Interviewer: The target is an archaeal ArnR1-like winged helix-turn-helix domain-containing protein.

Target sequence: MEKTRCRRSHIEVICDILNEALGGANKTRLMYNCNLNFIRFDRYLQELLRAGLIECVGSNPEGVILYKTSKRGRELLKVLRKASEFLSI

Starting minibinder: SSEAIREFAKALIDFLEKYPDNAEAILRLLLGDPDEDEKEIFREIARIARDNGFDVDVLDDYLQ

A model of the two together, with the target as the first chain:
């Protein structure tokens, strides 16, 4: 059991975020469960929103925003899961 | 494996053809800031994409 280096690939991080957001999640839950600091998470989130892979689905008046993997995001997630077979050395 | 990369590439191309307006943005998102191993994987993906008639020339500058 080697723990000297645990670097996820860029694609693995995207998969983790899309997977965690399948049922809807706020930023704090996504950051914590995906093991990302705020700056890295915010960069991924903005790109995922821009590409239409994640959507805002929460109530804005209460300041609670939920992010949910879109239909496009779910389709991409299925494609990206194929990559885990050759990225898992 | 080479077969897994080919299956991924074909699935990715089918996906990108459904969302042509965002295909470049999605490809650049997935590529990110690749290390040498990731670049080689994407070079193979690019070769397969071109064999299937999908233009991925946008990736060439990132895969040098």

All structures and outcomes here are computed predictions, not measurements.

The first trial changes the binder's isoleucine 5 to valine, leucine 12 to glutamine and leucine 29 to phenylalanine. Ile5 rests on target Phe86, Leu12 on target Val79, and Leu29 on target Ile14 and Glu47. Does this damage binding?

Designer: It does; predicted binding suffers greatly, so the start remains the working design. Phe29 adds target Tyr44, Leu48 and Leu53, but Val5 loses Phe86 and polar Gln12 sits against hydrophobic Val79. Poorer packing along the binder's first helix may outweigh the gain.

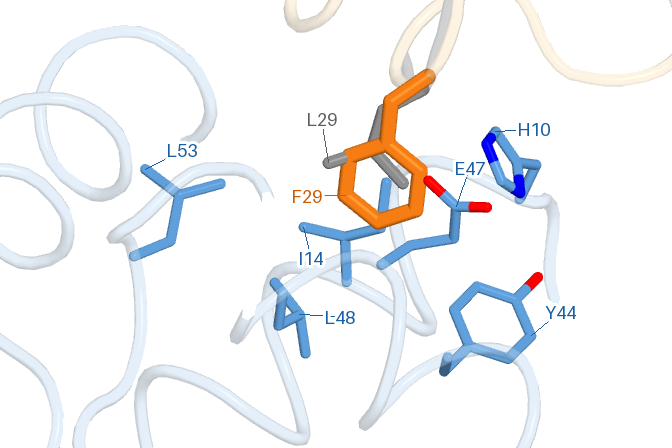
Leucine 29 to phenylalanine near target Ile14, Tyr44 and Leu48, with the old side chain gray, the new orange and target residues blue. Only one of the repeated predictions is pictured each time, with dashes for its possible hydrogen bonds; some don't hold up in repeat predictions, and the text doesn't count them.

Interviewer: Next come glutamate 7 to serine, alanine 25 to aspartate and glycine 32 to serine. Glu7 grazes target Lys82, Ala25 has no steady partner, and Gly32 brushes target His10. Is binding tighter or looser?

Designer: Tighter, as modelled, and this becomes the working design. Asp25 meets target Ala51 and forms a salt bridge with target Arg50, while binder Asn22 gains a hydrogen bond to Ala51's backbone. The serines make little contact, so anchoring of the second helix is a plausible reason, though no mutation is isolated.

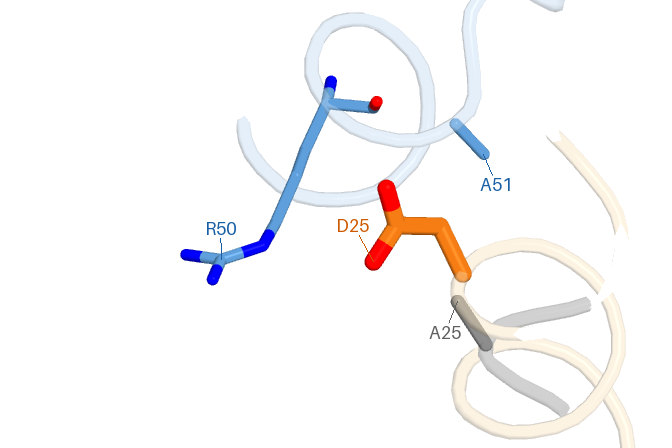
Alanine 25 to aspartate beside target Arg50 and Ala51.

Interviewer: Is the binder improved by isoleucine 5 to arginine, leucine 12 to valine and tyrosine 19 to leucine? The first two now only skim the target; Tyr19 lies against target Arg72 and hydrogen-bonds to Glu75.

Designer: It appears not; predicted binding worsens sharply. Arg5 and Val12 reach target Phe86 and Val79, but Leu19 has no hydroxyl for Glu75, which also loses its salt bridge with binder Lys18. Depriving that carboxylate of both partners probably contributes.

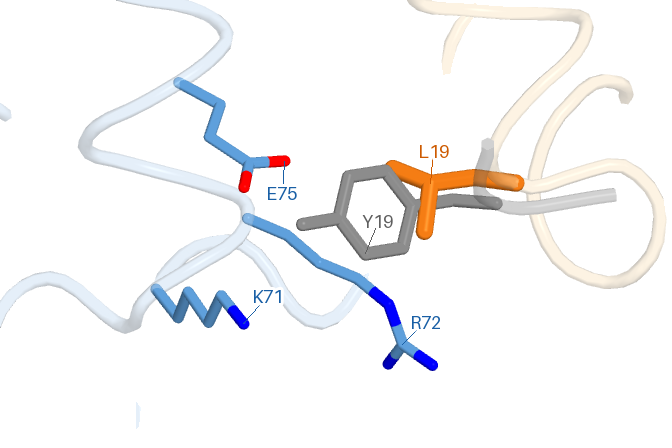
Tyrosine 19 to leucine beside target Lys71, Arg72 and Glu75.

Interviewer: How do alanine 11 to glutamate and asparagine 22 to serine affect the bound state? Ala11 grazes target Val79; Asn22 bonds to target Ala51 and leans on Arg72.

Designer: It is predicted to be destabilised. Glu11 gains a salt bridge with target Lys82, while Ser22 hydrogen-bonds to Arg72 instead of Ala51. Serine may be too short to reach that backbone.

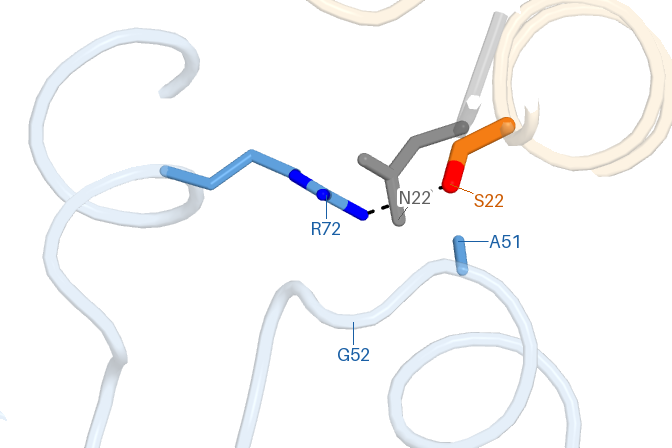
Asparagine 22 to serine near target Ala51, Gly52 and Arg72.

Interviewer: Take isoleucine 5 to proline, isoleucine 26 to valine and leucine 29 to tryptophan. On the target, Ile5 brushes Leu87, Ile26 meets Leu53, and Leu29 meets Ile14 and Leu48. Does binding suffer?

Designer: It doesn't; computed binding is about level, and the working design stays. Trp29 spreads onto target Tyr44 and Glu47, and Pro5 meets target Phe86, but Val26 loses Leu53 and binder Asn22 loses its Ala51 bond. Gains and losses may cancel.

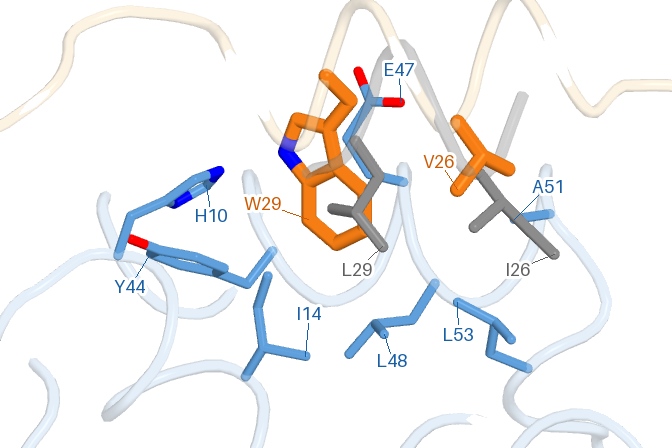
Leucine 29 to tryptophan and isoleucine 26 to valine near target Tyr44, Glu47 and Leu53.

Interviewer: Do alanine 11 to serine and leucine 29 to valine tighten or loosen binding? Ala11 skims target Val79; Leu29 touches target Ile14 and Leu48, its backbone bonding to His10.

Designer: They are predicted to tighten it, and both join the working design. Ser11 settles against Val79. Val29 keeps the backbone bond and rests on target Glu47, while binder Ser32 gains a hydrogen bond to His10. The smaller side chain may let the neighbouring loop fit better, but either mutation could be responsible.

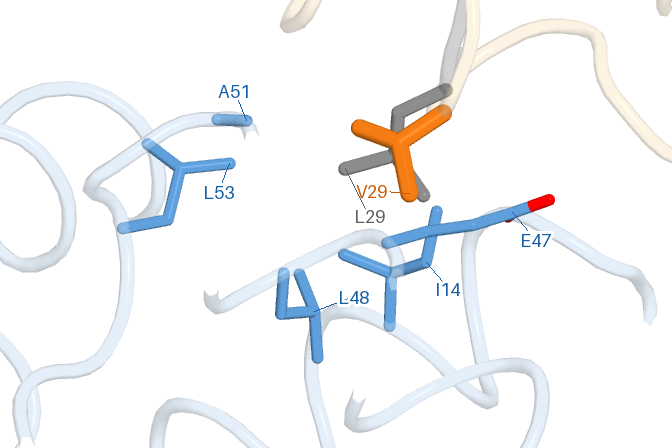
Leucine 29 to valine near target Ile14, Glu47 and Leu48.

Interviewer: Do phenylalanine 15 to asparagine and asparagine 22 to threonine improve the binder? Phe15 covers target Arg72, Glu75 and Leu76, and Asn22 holds target Ala51's backbone.

Designer: Apparently not; modelled binding is far weaker. Asn15 makes only glancing contacts, and Thr22 bonds to Arg72 instead of Ala51. A small amide probably cannot replace a ring that covers both leucine and the carbon stems of charged residues.

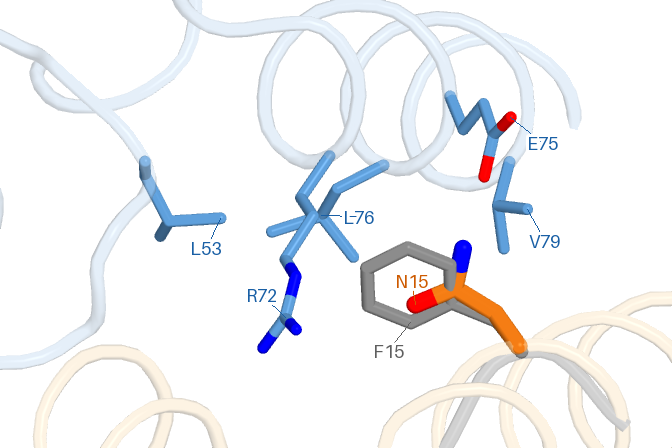
Phenylalanine 15 to asparagine near target Arg72, Glu75 and Leu76.

Interviewer: Starting from those same contacts, what do phenylalanine 15 to valine and asparagine 22 to serine do to the bound state?

Designer: They destabilise it in the prediction. Val15 retains only target Glu75, and Ser22 again bonds to target Arg72. The loss is milder than in the previous trial, perhaps because valine preserves some nonpolar cover, though position 22 differs too.

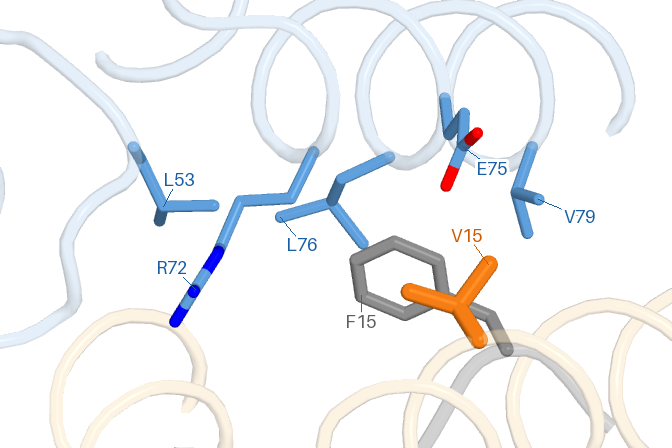
Phenylalanine 15 to valine near target Arg72, Glu75 and Leu76.

Interviewer: Assess whether asparagine 22 to serine with leucine 30 to isoleucine damages binding. Asn22 bonds to target Ala51; Leu30 sits against target Ile11 and Leu80, its backbone bonding to His10.

Designer: It does; expected binding weakens. Ser22 switches to target Arg72 again. Ile30 adds target Leu76 but loses the His10 bond, possibly because branching close to the backbone alters its seating.

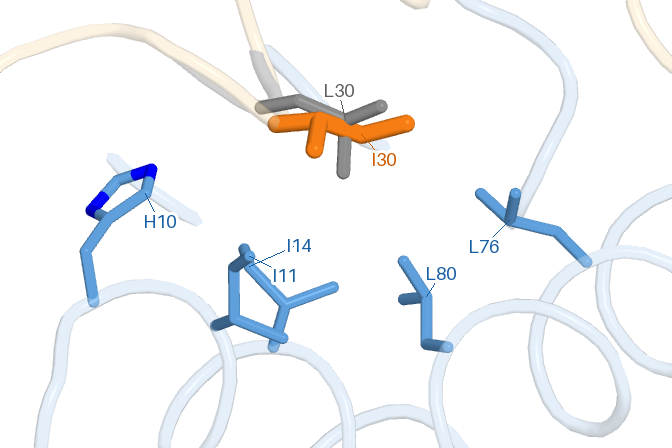
Leucine 30 to isoleucine among target His10, Ile11, Leu76 and Leu80.

Interviewer: Now take aspartate 21 to glutamate, leucine 30 to isoleucine and serine 32 to glycine. Asp21 has no steady partner, Leu30 bonds to target His10, and Ser32 to target His10 and Glu47. Tighter or looser?

Designer: Looser, by prediction. Glu21 stays unengaged, Ile30 again drops the His10 bond, and Gly32 reaches His10 through its backbone but loses Glu47. Those missing hydrogen bonds are the likely cost.

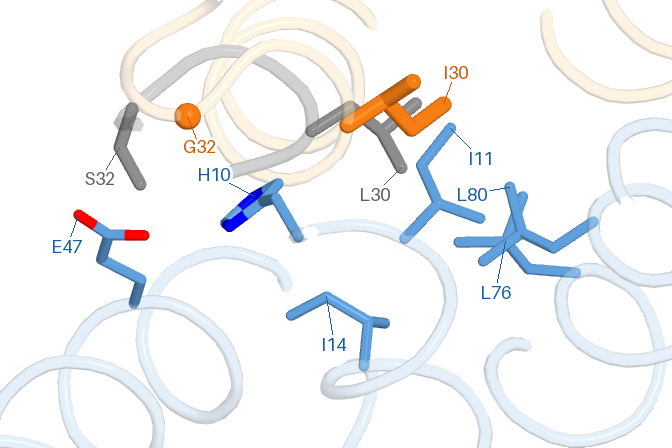
Leucine 30 to isoleucine and serine 32 to glycine near target His10, Ile11 and Glu47.

Interviewer: Is the binder improved by isoleucine 26 to arginine, serine 32 to asparagine and aspartate 33 to glycine? Ile26 touches target Leu53, while Ser32 and Asp33 both engage target His10.

Designer: It seems not; computed binding falls steeply. Arg26 bonds to target Ala51's backbone but brings positive charge near target Arg72, and Asn32 and Gly33 scarcely reach His10. Repulsion and a loosened loop could both matter.

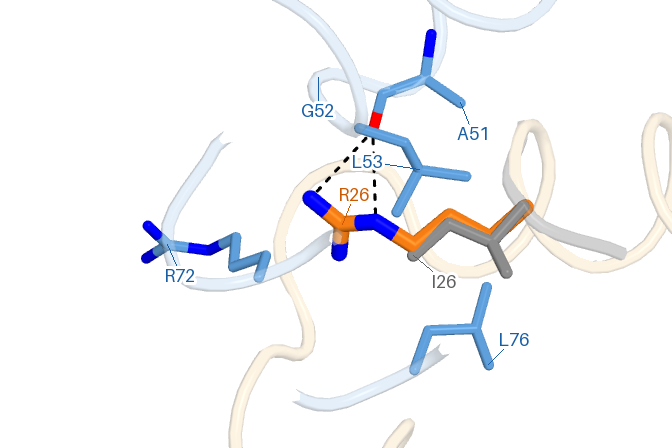
Isoleucine 26 to arginine near target Ala51, Leu53 and Arg72.

Interviewer: How would you characterise serine 1 to phenylalanine, leucine 12 to valine and isoleucine 26 to tryptophan? On the target, Ser1 grazes Leu87, Leu12 skims Leu76 and Val79, and Ile26 rests on Leu53.

Designer: The modelled bound state is strongly destabilised. Phe1 finds no lasting partner, Val12 only brushes Val79, and Trp26 trades Leu53 for Leu76. The bulky ring may not fit isoleucine's place, though every trial altering Leu12 has also fared badly.

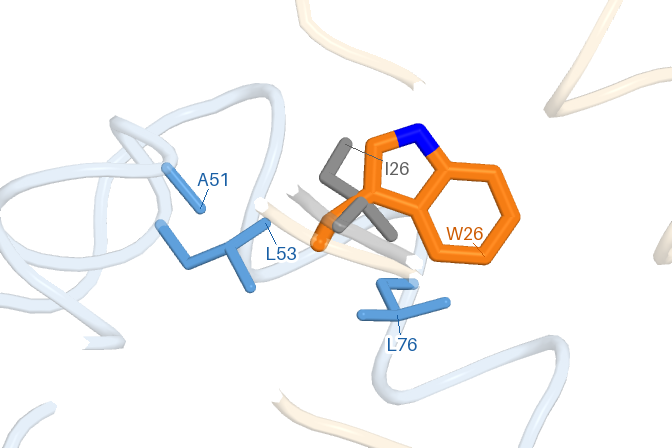
Isoleucine 26 to tryptophan near target Ala51, Leu53 and Leu76.

Interviewer: Do serine 32 to valine and aspartate 33 to leucine harm binding? Ser32 hydrogen-bonds to target His10 and Glu47, and Asp33 lies against that histidine.

Designer: They do; predicted binding suffers badly. Leu33 touches target His10 and Tyr44, but Val32, lacking a hydroxyl, holds nothing steadily. With only this loop mutated, the result suggests that hydrophobic contact cannot replace its polar interactions.

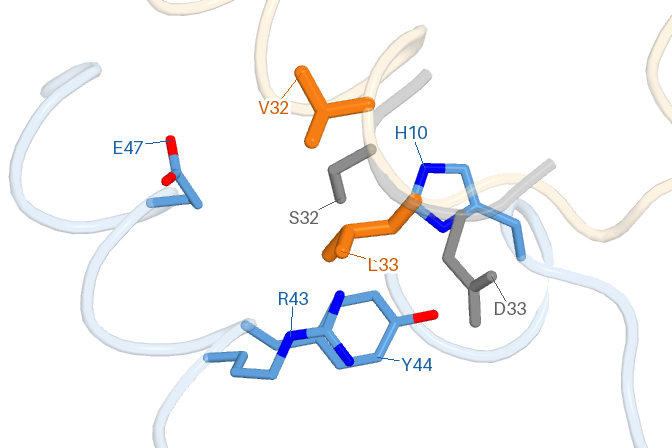
Aspartate 33 to leucine and serine 32 to valine near target His10, Tyr44 and Glu47.

Interviewer: Is binding tighter or looser with aspartate 25 to valine and aspartate 37 to tyrosine? Asp25 now simply rests on target Arg50 and Ala51; Asp37 forms a salt bridge with target Lys3.

Designer: Neither; it is expected to bind about as well, and the working design stays. Val25 keeps both contacts, so charge there seems dispensable. Tyr37 bonds to target Ser88's backbone and touches Ile89, perhaps offsetting the lost salt bridge.

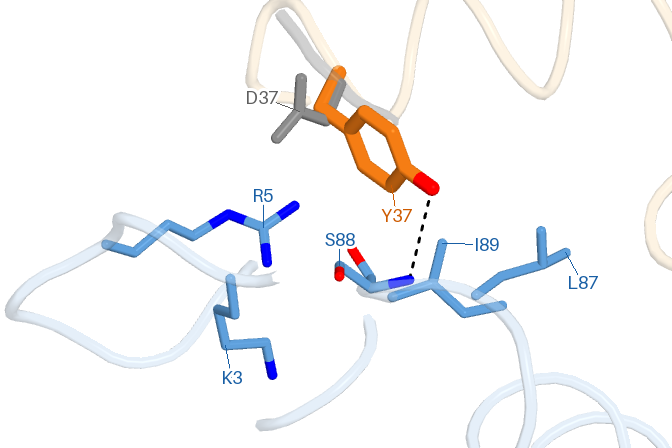
Aspartate 37 to tyrosine near target Lys3, Ser88 and Ile89.

Interviewer: Do aspartate 25 to serine, leucine 30 to tyrosine and leucine 31 to phenylalanine help? On the target, Asp25 meets Arg50 and Ala51, Leu30 meets Ile11 and Leu80, and Leu31 grazes His10.

Designer: It appears not; predicted binding is much worse, and the binder shifts on the target. Ser25 bonds to Arg50, Phe31 is unengaged, and Tyr30 moves to target Ile14 and Leu76, losing the backbone bond to His10. A large ring with a polar tip probably suits this hydrophobic patch poorly.

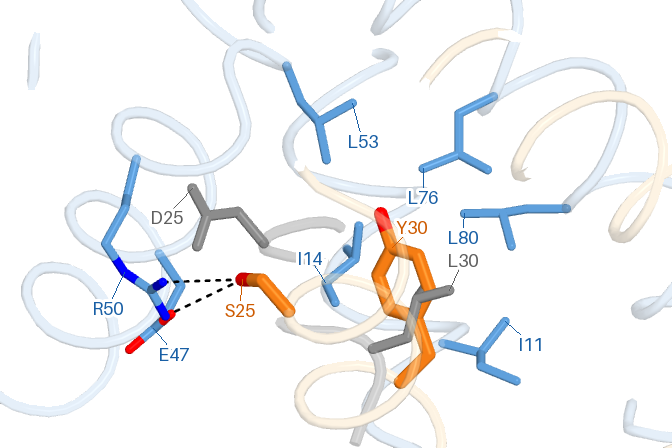
Leucine 30 to tyrosine and aspartate 25 to serine near target Ile14, Arg50 and Leu76.

Interviewer: What is the impact of leucine 30 to phenylalanine and aspartate 33 to threonine? Both original residues engage target His10, and Leu30 also contacts target Ile11 and Leu80.

Designer: The computed bound state is greatly destabilised. Thr33 still touches His10, and Phe30 adds target Ile14 and Leu76, yet its backbone bond disappears, as with every replacement here. Leucine's shape seems to matter more than extra contact.

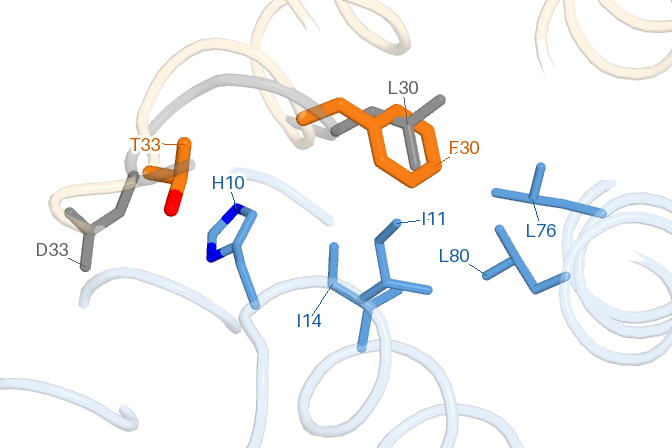
Leucine 30 to phenylalanine and aspartate 33 to threonine near target His10, Ile11 and Leu80.

Interviewer: Assess whether lysine 10 to leucine and aspartate 33 to glycine damage binding. Binder Lys10 has no steady partner; Asp33 leans on target His10.

Designer: They do; modelled binding declines. Leu10 remains unengaged, and Gly33 hardly reaches the histidine. Lost contact and a more flexible loop may explain it, though an indirect effect of Leu10 is possible.

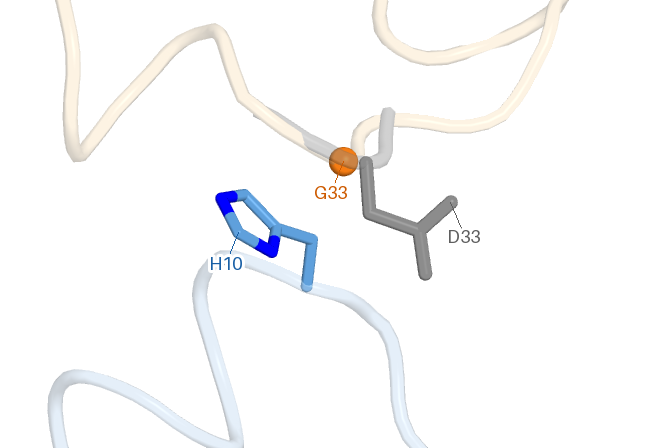
Aspartate 33 to glycine beside target His10.

Interviewer: Which design comes out best overall?

Designer: The predictions favor this one: SSEAIRSFAKSLIDFLEKYPDNAEDILRVLLSDPDEDEKEIFREIARIARDNGFDVDVLDDYLQ

It carries glutamate 7 to serine, alanine 11 to serine, alanine 25 to aspartate, leucine 29 to valine and glycine 32 to serine, and is expected to bind better than the start.

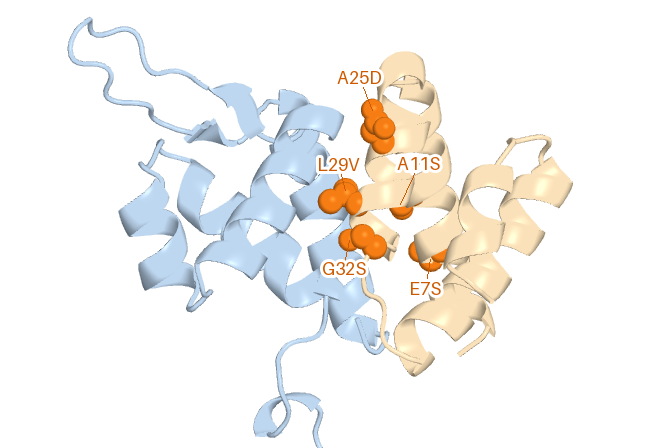
The final complex, with the target pale blue, the binder pale orange and side chains that differ from the start as orange spheres.

Interviewer: What does this target want from a binder?

Designer: The predictions favor well-fitted hydrophobic side chains bordered by hydrogen bonds. On the binder's first helix, Phe8, never varied, covers target Val79, Leu80 and Ala83, while aromatic Phe15 covers target Arg72, Glu75 and Leu76. Binder Lys18 and Tyr19 give Glu75 its polar partners.

On the second helix, they favor Asn22 for target Ala51's backbone, Ile26 for target Leu53, and Leu30 for target Ile11 and Leu80, with its backbone bonded to His10. Positions 25 and 29 look more tolerant, with aspartate and compact valine in the best design. In the loop, polar Ser32 and Asp33 suit target His10. Beyond it, acidic Asp35 and Asp37 pair with target Lys3, and Glu38 bonds to target Ser9.

Since mutations came in groups, individual blame is uncertain. Still, the predictions argue against shrinking binder Phe15 or Asn22, replacing Leu12, Tyr19 or Leu30, putting bulk or positive charge at 26, and placing glycine or hydrophobic residues at 32 and 33.